Mutational analysis of a minibinder against a Thermoleophilia polyketide cyclase/dehydrase

The surface covered by the binder was a largely nonpolar patch, formed by proline-containing loops and one face of a helix and bordered by lysine and arginine. It belonged to a polyketide cyclase/dehydrase and lipid transport protein from Thermoleophilia. The binder was a 77-residue protein with four helices. All structures and changes in binding were computed predictions, untested in the laboratory.

Target sequence: MIVCMHSNQGQTGGTMWQTEHTAYTHASPEDVWALWSDVTTWPTWDSGIQRANIEGRFAACASGTLKPTGGPQVTLTIIDAKPNHGFVDETKLPLARMRFEHEVASDAERTRITHRVQITGPAAPLFARVIGRGIARDLPETIAALARLASERGARKVVVA

Starting binder sequence: MTREERSRFLRRLRRRYAPDITDEEFERAFDDDAREDVEEFTDEDVDSFFDLLEDEEDREGFKELFRFYREERRRRQ

Computed backbone of the complex, before any changes:
Amino acid sequence: MIVCMHSNQGQTGGTMWQTEHTAYTHASPEDVWALWSDVTTWPTWDSGIQRANIEGRFAACASGTLKPTGGPQVTLTIIDAKPNHGFVDETKLPLARMRFEHEVASDAERTRITHRVQITGPAAPLFARVIGRGIARDLPETIAALARLASERGARKVVVA
Amino acid sequence: MTREERSRFLRRLRRRYAPDITDEEFERAFDDDAREDVEEFTDEDVDSFFDLLEDEEDREGFKELFRFYREERRRRQ
Repeated sequence: MIVCMHSNQGQTGGTMWQTEHTAYTHASPEDVWALWSDVTTWPTWDSGIQRANIEGRFAACASGTLKPTGGPQVTLTIIDAKPNHGFVDETKLPLARMRFEHEVASDAERTRITHRVQITGPAAPLFARVIGRGIARDLPETIAALARLASERGARKVVVA
Repeated sequence: MTREERSRFLRRLRRRYAPDITDEEFERAFDDDAREDVEEFTDEDVDSFFDLLEDEEDREGFKELFRFYREERRRRQ
């Protein structure tokens, strides 16, 4: 696995805001990954995203754009991507950095999905208020919607067989 | 923005948002990030992001802060 060389300079000024949410599903890790790694699907399970794209492969160092529902368009960078396990993407803001961590794993007979969001940098407290709180409020439904779509994907495969 | 005005703005922000660290730590973090950011963000970019803030004084303060660091960069070149 290749990690983008720019990925480890996140902590400035000693300030960090973060939130995370974990949910369980019977969808497979592979079906979750299929939705994560197709960036054009993100608006269908994340109501905070109007559109998103990545140029080329969904892999470390890939970049693209994301238009949030409530804010200016941003650059989207994949920092690390481990197929069927997780990925990290990042967006630079003036005086801050947002990092989005995504993990999926088998947990007994279920699949565990975690999304984690971090805002670091000297302006992190301000962006936490105007961006982060909304993300934290919506994160449980974002993951629930993702899990439902992943389960629907898996159910279609079983029915056909 | 003058150097003194910059310091006043940053100390106000620190007292409100980061009271647990020193003025020196807070100002250094802003200096380090802003010096990098003036290479990456245009004035239009800065405006777009800081216009998300509700407080008018904060919006204008951040715009002036970026002008300060752009001028600092020119002087160091």

Below, target residues are identified as such, and all others belong to the binder. At the start, F30, F41, F49, F50, F62 and F66 gathered around the target's L93, P94 and L95, while Y17, L52 and L53 met the target helix spanning P125 to I131. Each variant was made from the best design so far, called the parent sequence, and its mutations were carried forward only if it improved on that sequence.

1. A18→S + F49→L changed a loop alanine that grazed target T15 and a helix 3 ring that touched the target's P72, V74, L93, P94 and F127. For binding, the pair was predicted to be strongly detrimental. L49 reached only target P72 and P94, suggesting that leucine could not span this site as a flat ring did.

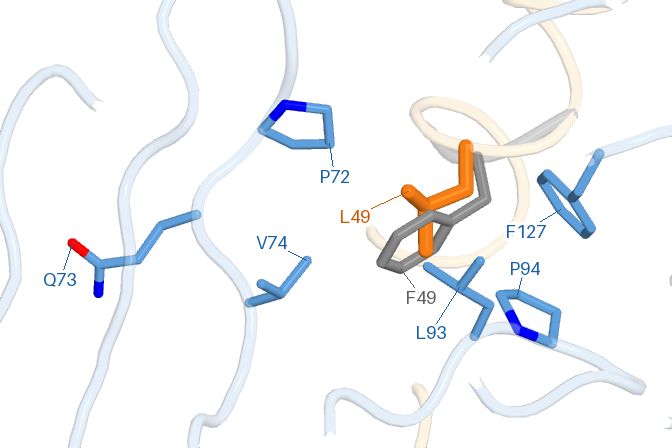
F49→L near target P72, V74, L93, P94 and F127, with the old side chain gray, the new one orange and target residues blue. Each close-up shows one of several predicted models, with close polar atoms joined by dashes; the text counts only contacts that most of the models share.

2. F41→L + S48→G replaced a loop ring lying against target K92, L93 and P94 and a helix 3 serine against target P72. Relative to the parent sequence, the variant was expected to bind far worse. L41 kept only target P94, and G48 made little contact. Lost packing was a plausible cause, as was glycine's tendency to loosen helices.

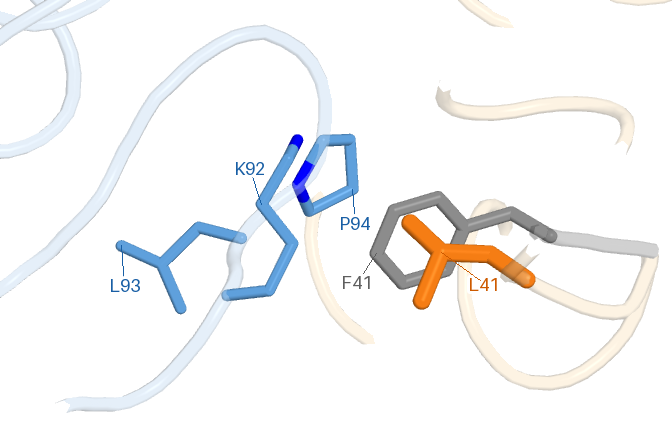
F41→L beside target K92, L93 and P94.

3. A29→V + F30→Y enlarged two helix 2 residues, the first touching target G13 and the second target L95 and P122. The prediction was a much poorer binder. The binder moved, with V29 meeting target M16 and G121 and Y30 hydrogen bonding to the backbone of target P122. Y30, D33 and D37 all lost contacts with target L95, which may have outweighed the gains.

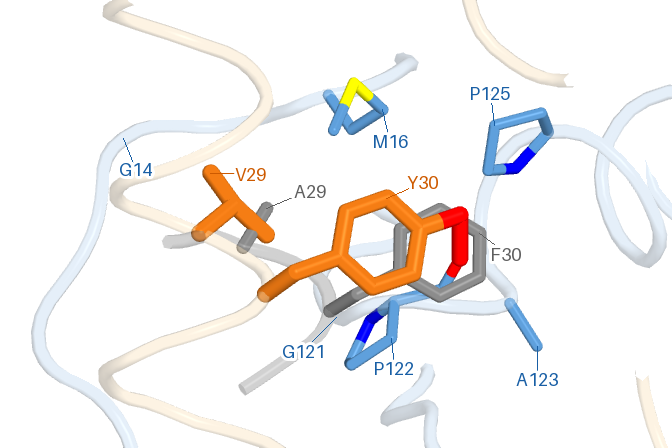
A29→V + F30→Y near target M16, G121 and P122, with the old binder superimposed on the new pose.

4. F26→Y + F66→Q altered a helix 2 ring that brushed target P122 and a helix 4 ring covering target P94 and L95. Affinity was estimated to be far below that of the parent sequence. In a shifted pose, Y26 hydrogen bonded to the backbone of target P122, Q66 touched only target L95, and D37 lost its backbone hydrogen bond there. Either mutation could have unsettled the grip on that loop.

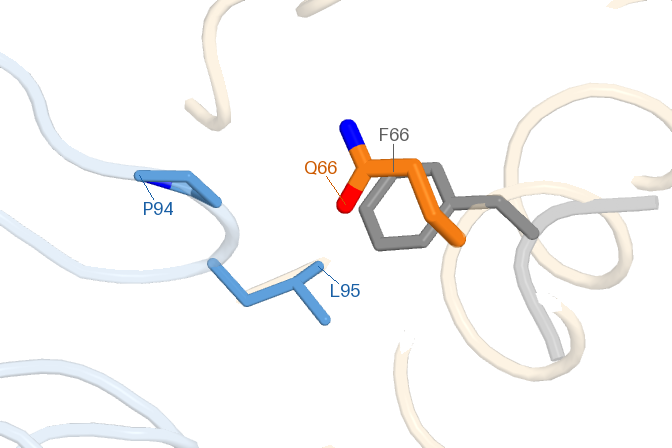
F66→Q beside target P94 and L95.

5. A18→E + D58→E changed two peripheral residues, one in a loop grazing target T15 and one in helix 4 grazing target L126. The pair was predicted to benefit binding and entered the parent sequence. E18 only brushed target P125, whereas E58 rested against target L126. Glutamate's extra methylene may have supplied useful reach, although neither mutation was tested alone.

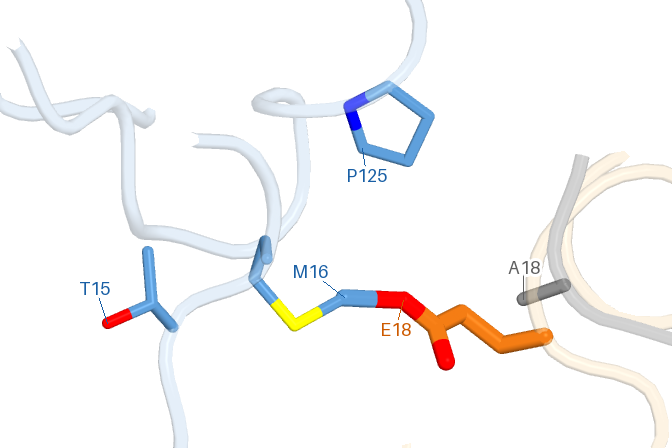
A18→E near target T15, M16 and P125.

6. F30→Y + E54→Q added a hydroxyl to the ring against target L95 and P122 and neutralized a loop residue at the edge of target V130. Modelled binding was far worse than for the parent sequence. Y30 kept both partners, and Q54 had no lasting contact. These small differences did not explain the loss.

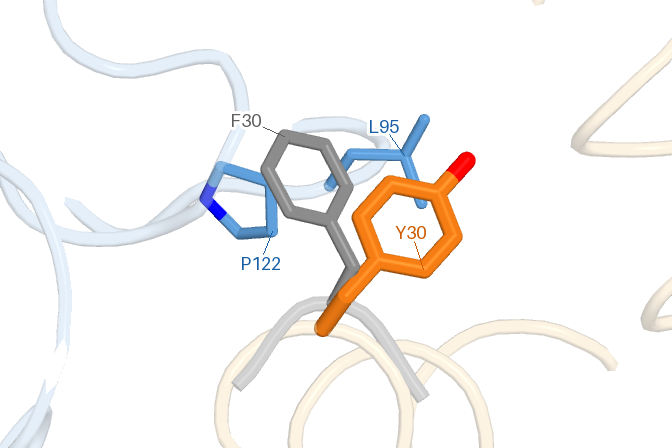
F30→Y beside target L95 and P122, with the old binder superimposed on the new pose.

7. F50→Q + L52→K put polar side chains in helix 3, where F50 touched target P94 and F127 and L52 touched target I131. The result was a much poorer predicted binder. Q50 disengaged, while K52 lay against target V130 and hydrogen bonded to the backbone of target G70. That bond probably could not repay the lost nonpolar burial.

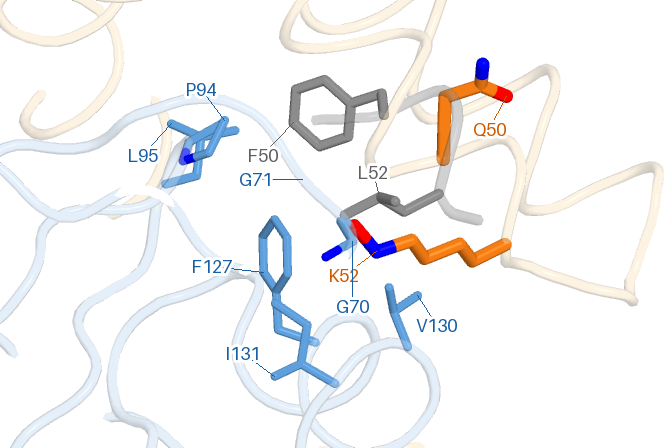
F50→Q + L52→K among target G70, P94, F127, V130 and I131.

8. F30→L + A34→S changed the helix 2 ring against target L95 and P122 and an alanine that skimmed target L95. Estimated affinity fell far below that of the parent sequence. S34 remained marginal, L30 kept only target P122, and D37 lost its backbone hydrogen bond. The branched leucine may have lacked the reach to cover both partners.

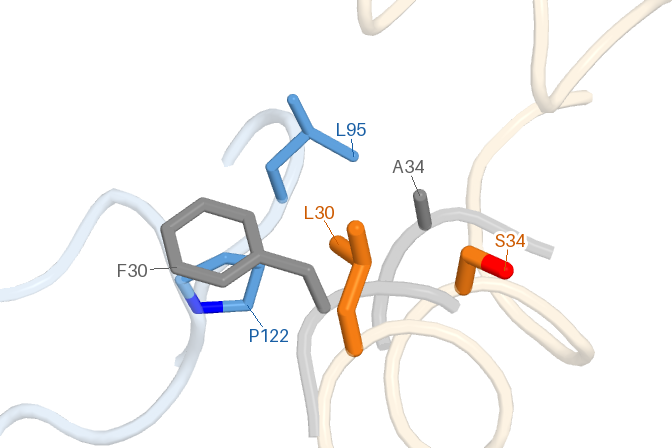
F30→L + A34→S near target L95 and P122, with the old binder superimposed on the new pose.

9. R16→V + Y17→K altered helix 1, where R16 sat near the like charge of target R129 and Y17 lay across target P125, L126 and R129. The pair was predicted to be highly detrimental to binding. The binder could not be placed reliably, so its contacts were unknown. Exchanging a ring for a positive charge near target R129 was one possible cause.

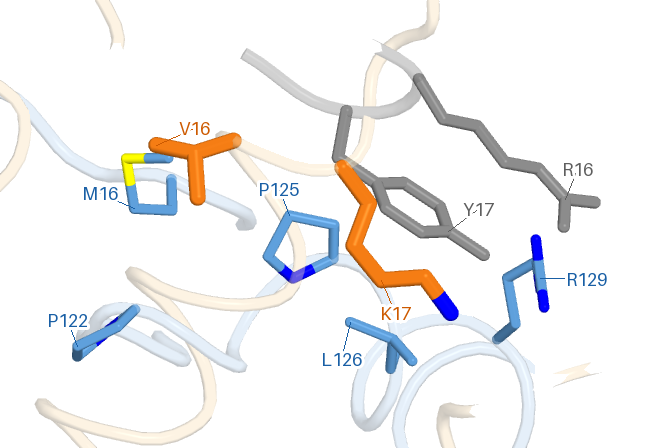
R16→V + Y17→K near target P125, L126 and R129, with the variant superimposed on the earlier pose.

10. Y17→L + F62→Y replaced that same tyrosine and a helix 4 ring bridging target L95 and L126. Relative to the parent sequence, predicted binding was far weaker. L17 kept only target P125, Y62 kept both partners, and L53 left target V130. Thinner coverage of the target helix or a hydroxyl between two leucines could have been responsible.

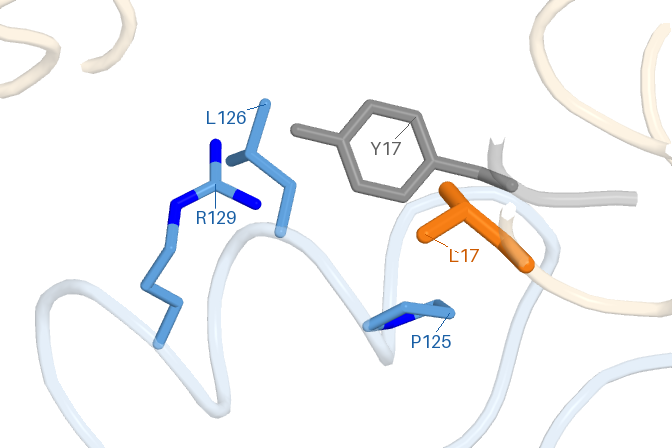
Y17→L beside target P125, L126 and R129.

11. D33→N + L52→Y neutralized a helix 2 residue touching target P122 and enlarged the leucine against target I131. A much poorer binder was predicted. N33 added target L95, and Y52 spread over target G70, G71, P72 and V130, while E58 left target L126. The contacts gave no clear explanation, though tyrosine may have been too bulky beside the glycine loop.

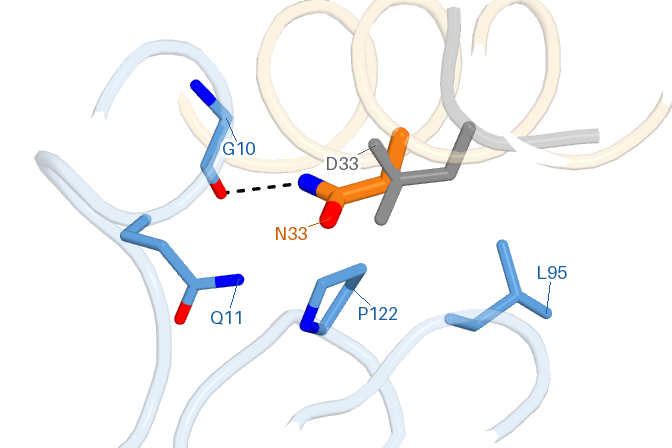
D33→N near target G10, Q11, L95 and P122.

12. F30→M + F49→H replaced the ring against target L95 and P122 and the ring among target P72, V74, L93, P94 and F127. Affinity was estimated to be higher, and both mutations entered the parent sequence. M30 kept both partners, H49 kept all but target V74, and F50 gained target L95. Flexible methionine and planar histidine apparently preserved packing that leucine had lost at each position, but their contributions could not be separated.

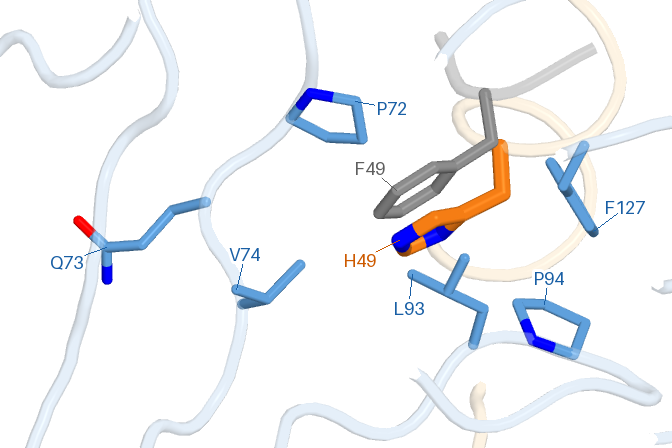
F49→H among target P72, V74, L93, P94 and F127.

13. Y17→V + F41→H changed the tyrosine against target P125 and L126 and the loop ring against target K92, L93 and P94. The computed effect on binding was strongly detrimental. V17 reached only target P125, H41 kept its partners, and the salt bridge to target K92 passed from D37 to E40. Valine may have been too short, or histidine too polar for this site.

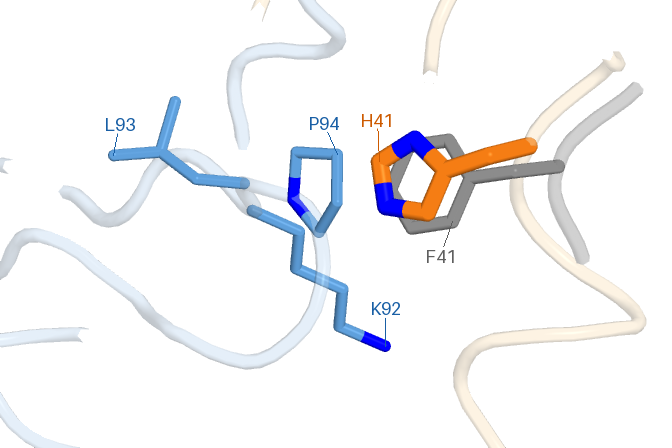
F41→H beside target K92, L93 and P94.

14. S48→A + F66→A trimmed the serine touching target P72 and the helix 4 ring over target P94 and L95. The variant was expected to bind far worse than the parent sequence. A48 kept its contact, but A66 scarcely reached target L95, and D37 lost its backbone hydrogen bond. As in variant 4, removing the ring may have deprived the interface of support.

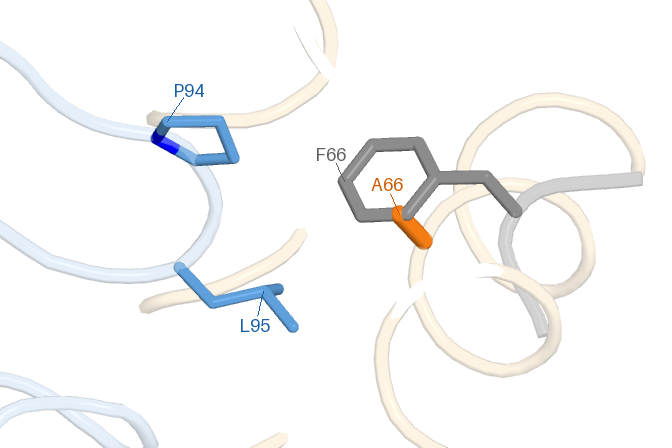
F66→A beside target P94 and L95.

15. Y17→L + V46→A changed the tyrosine against target P125 and L126 and a helix 3 valine grazing target P94. The binder was predicted to be on par with the parent sequence, which was retained. L17 held both partners and A46 settled against target P94, while F66 lost its packing on the target. Leucine thus seemed tolerable at position 17 in this setting, though opposing effects might have cancelled.

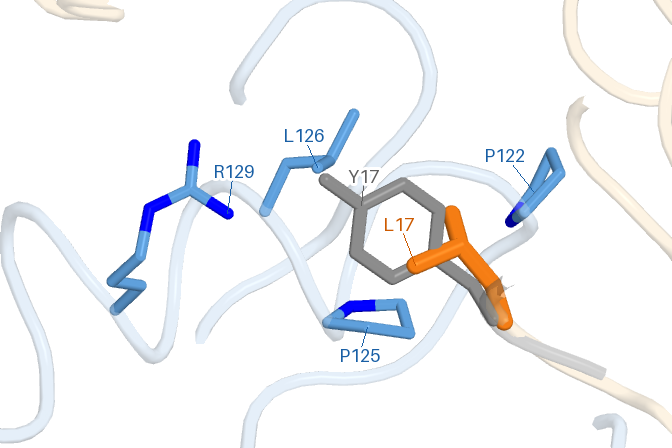
Y17→L near target P122, P125, L126 and R129.

16. E18→L + D37→E altered two acidic residues. E18 by now hydrogen bonded to the side chain and backbone of target T15, while D37 in helix 2 paired with target K92 and bonded to the backbone of target L95. Estimated affinity was lower than that of the parent sequence. L18 touched target T15 and P125 without hydrogen bonds, and E37 kept the backbone bond without the salt bridge. Either polar loss could have mattered.

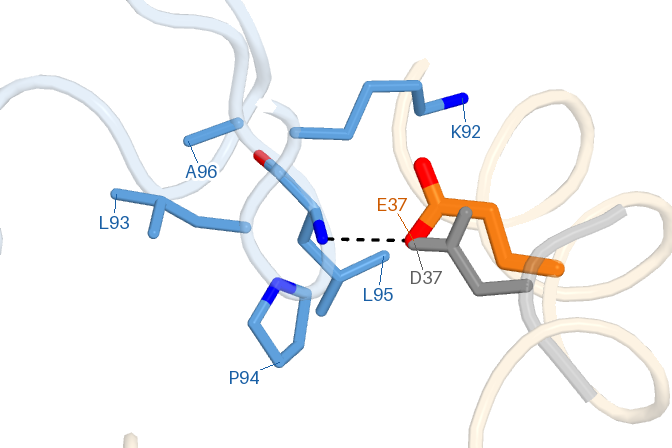
D37→E beside the target segment from K92 to A96.

17. A34→D + E40→R changed charges on helix 2, where A34 skimmed target L95 and E40 had no regular partner. The pair was predicted to be severely detrimental to binding. The binder shifted, D34 made no lasting contact, R40 sat near target K92, and M30 left target L95. Repulsion from the lysine and a carboxylate near nonpolar surface were both plausible penalties.

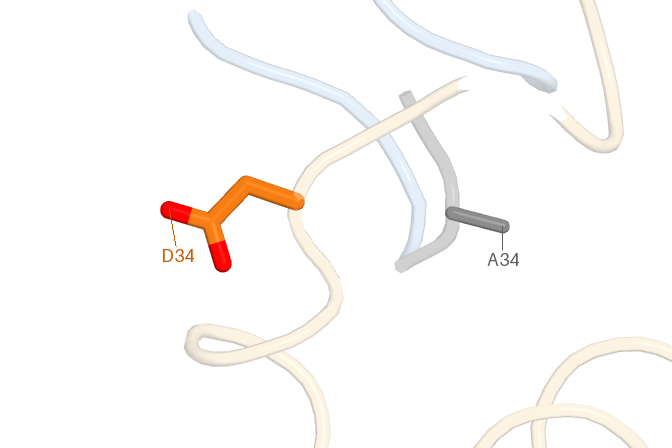
A34→D, with the old binder superimposed on the new pose and no target residue near enough to draw.

18. E36→Y + F50→V replaced an unengaged helix 2 glutamate and the ring against target P94, L95 and F127. Relative to the parent sequence, modelled binding was far worse. In an altered pose, Y36 met target L95, G121 and P122, while V50 merely brushed target L126. As in variant 7, new contacts elsewhere apparently failed to replace a central ring.

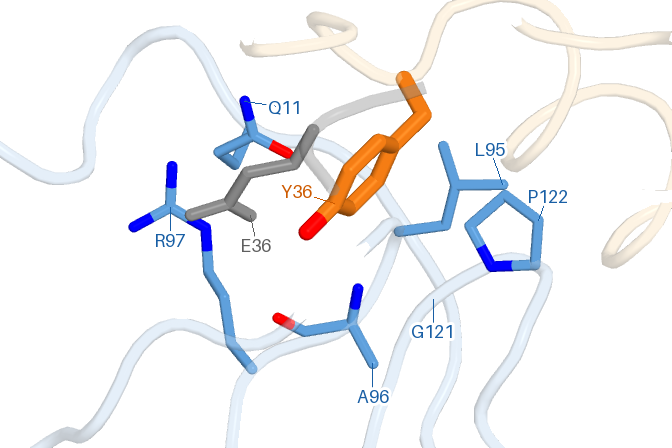
E36→Y near target L95, R97, G121 and P122, with the old binder superimposed on the new pose.

19. D33→Q + V46→A lengthened the residue touching target P122 and shortened the one grazing target P94. A better binder was predicted, and both mutations were kept. Q33 covered target L95 and P122, and A46 rested against target P94. D37 switched from target K92 to target R97, joined there by E36, while E40 paired with target K92. Since V46→A had brought no net gain in variant 15, glutamine may have helped, but neither mutation was isolated.

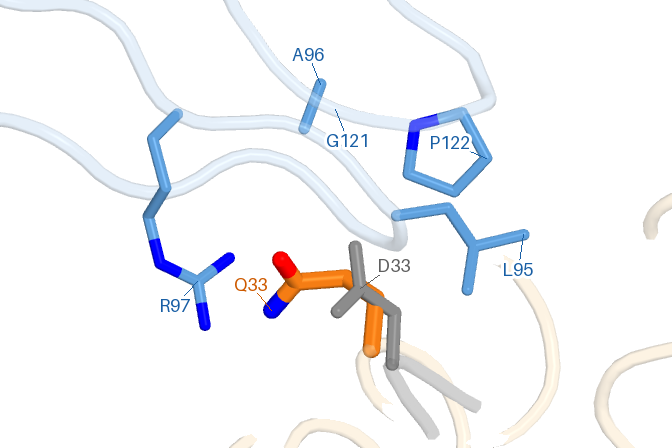
D33→Q near target L95, R97 and P122.

Variant 19 was the best design overall, with a confidently modelled interface and far better predicted binding than the start. It carried A18→E + F30→M + D33→Q + V46→A + F49→H + D58→E.

Final binder sequence: MTREERSRFLRRLRRRYEPDITDEEFERAMDDQAREDVEEFTDEDADSHFDLLEDEEEREGFKELFRFYREERRRRQ

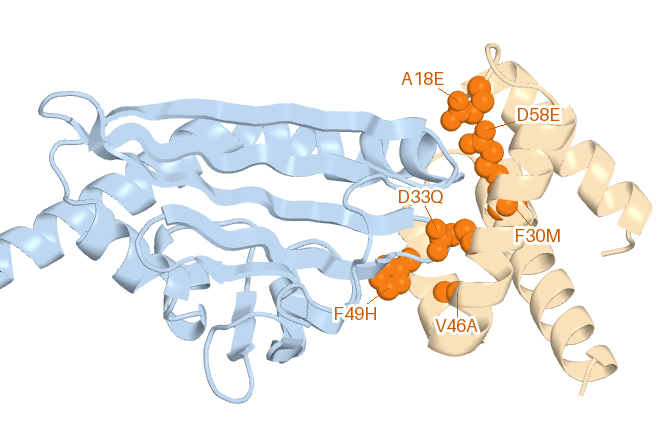
The final complex, with the target pale blue, the binder pale orange and side chains that differ from the start as orange spheres.

Because mutations came in pairs, the preferences of single positions remained inferences. Above all, the predictions favored enclosing the target's L93, P94 and L95 with phenylalanines at binder positions 41, 50, 62 and 66 and a flat ring, histidine or phenylalanine, at 49. Methionine or phenylalanine at 30 and glutamine at 33 bridged target L95 and P122, and alanine sufficed at 46. Tyrosine, or possibly leucine, at 17 covered target P125 and L126, with L53 and E58 alongside.

Around this center, the predictions favored acidic side chains: E18 to hydrogen bond with target T15, D37 to hold the backbone of target L95, and E36, D37 and E40 to complement target R97 and K92. They disfavored variants that replaced central rings with smaller nonaromatic residues, added ring hydroxyls at 26, 30 or 62, put polar residues at 34, exchanged L52 for lysine or tyrosine, or introduced positive charge near target K92 or R129.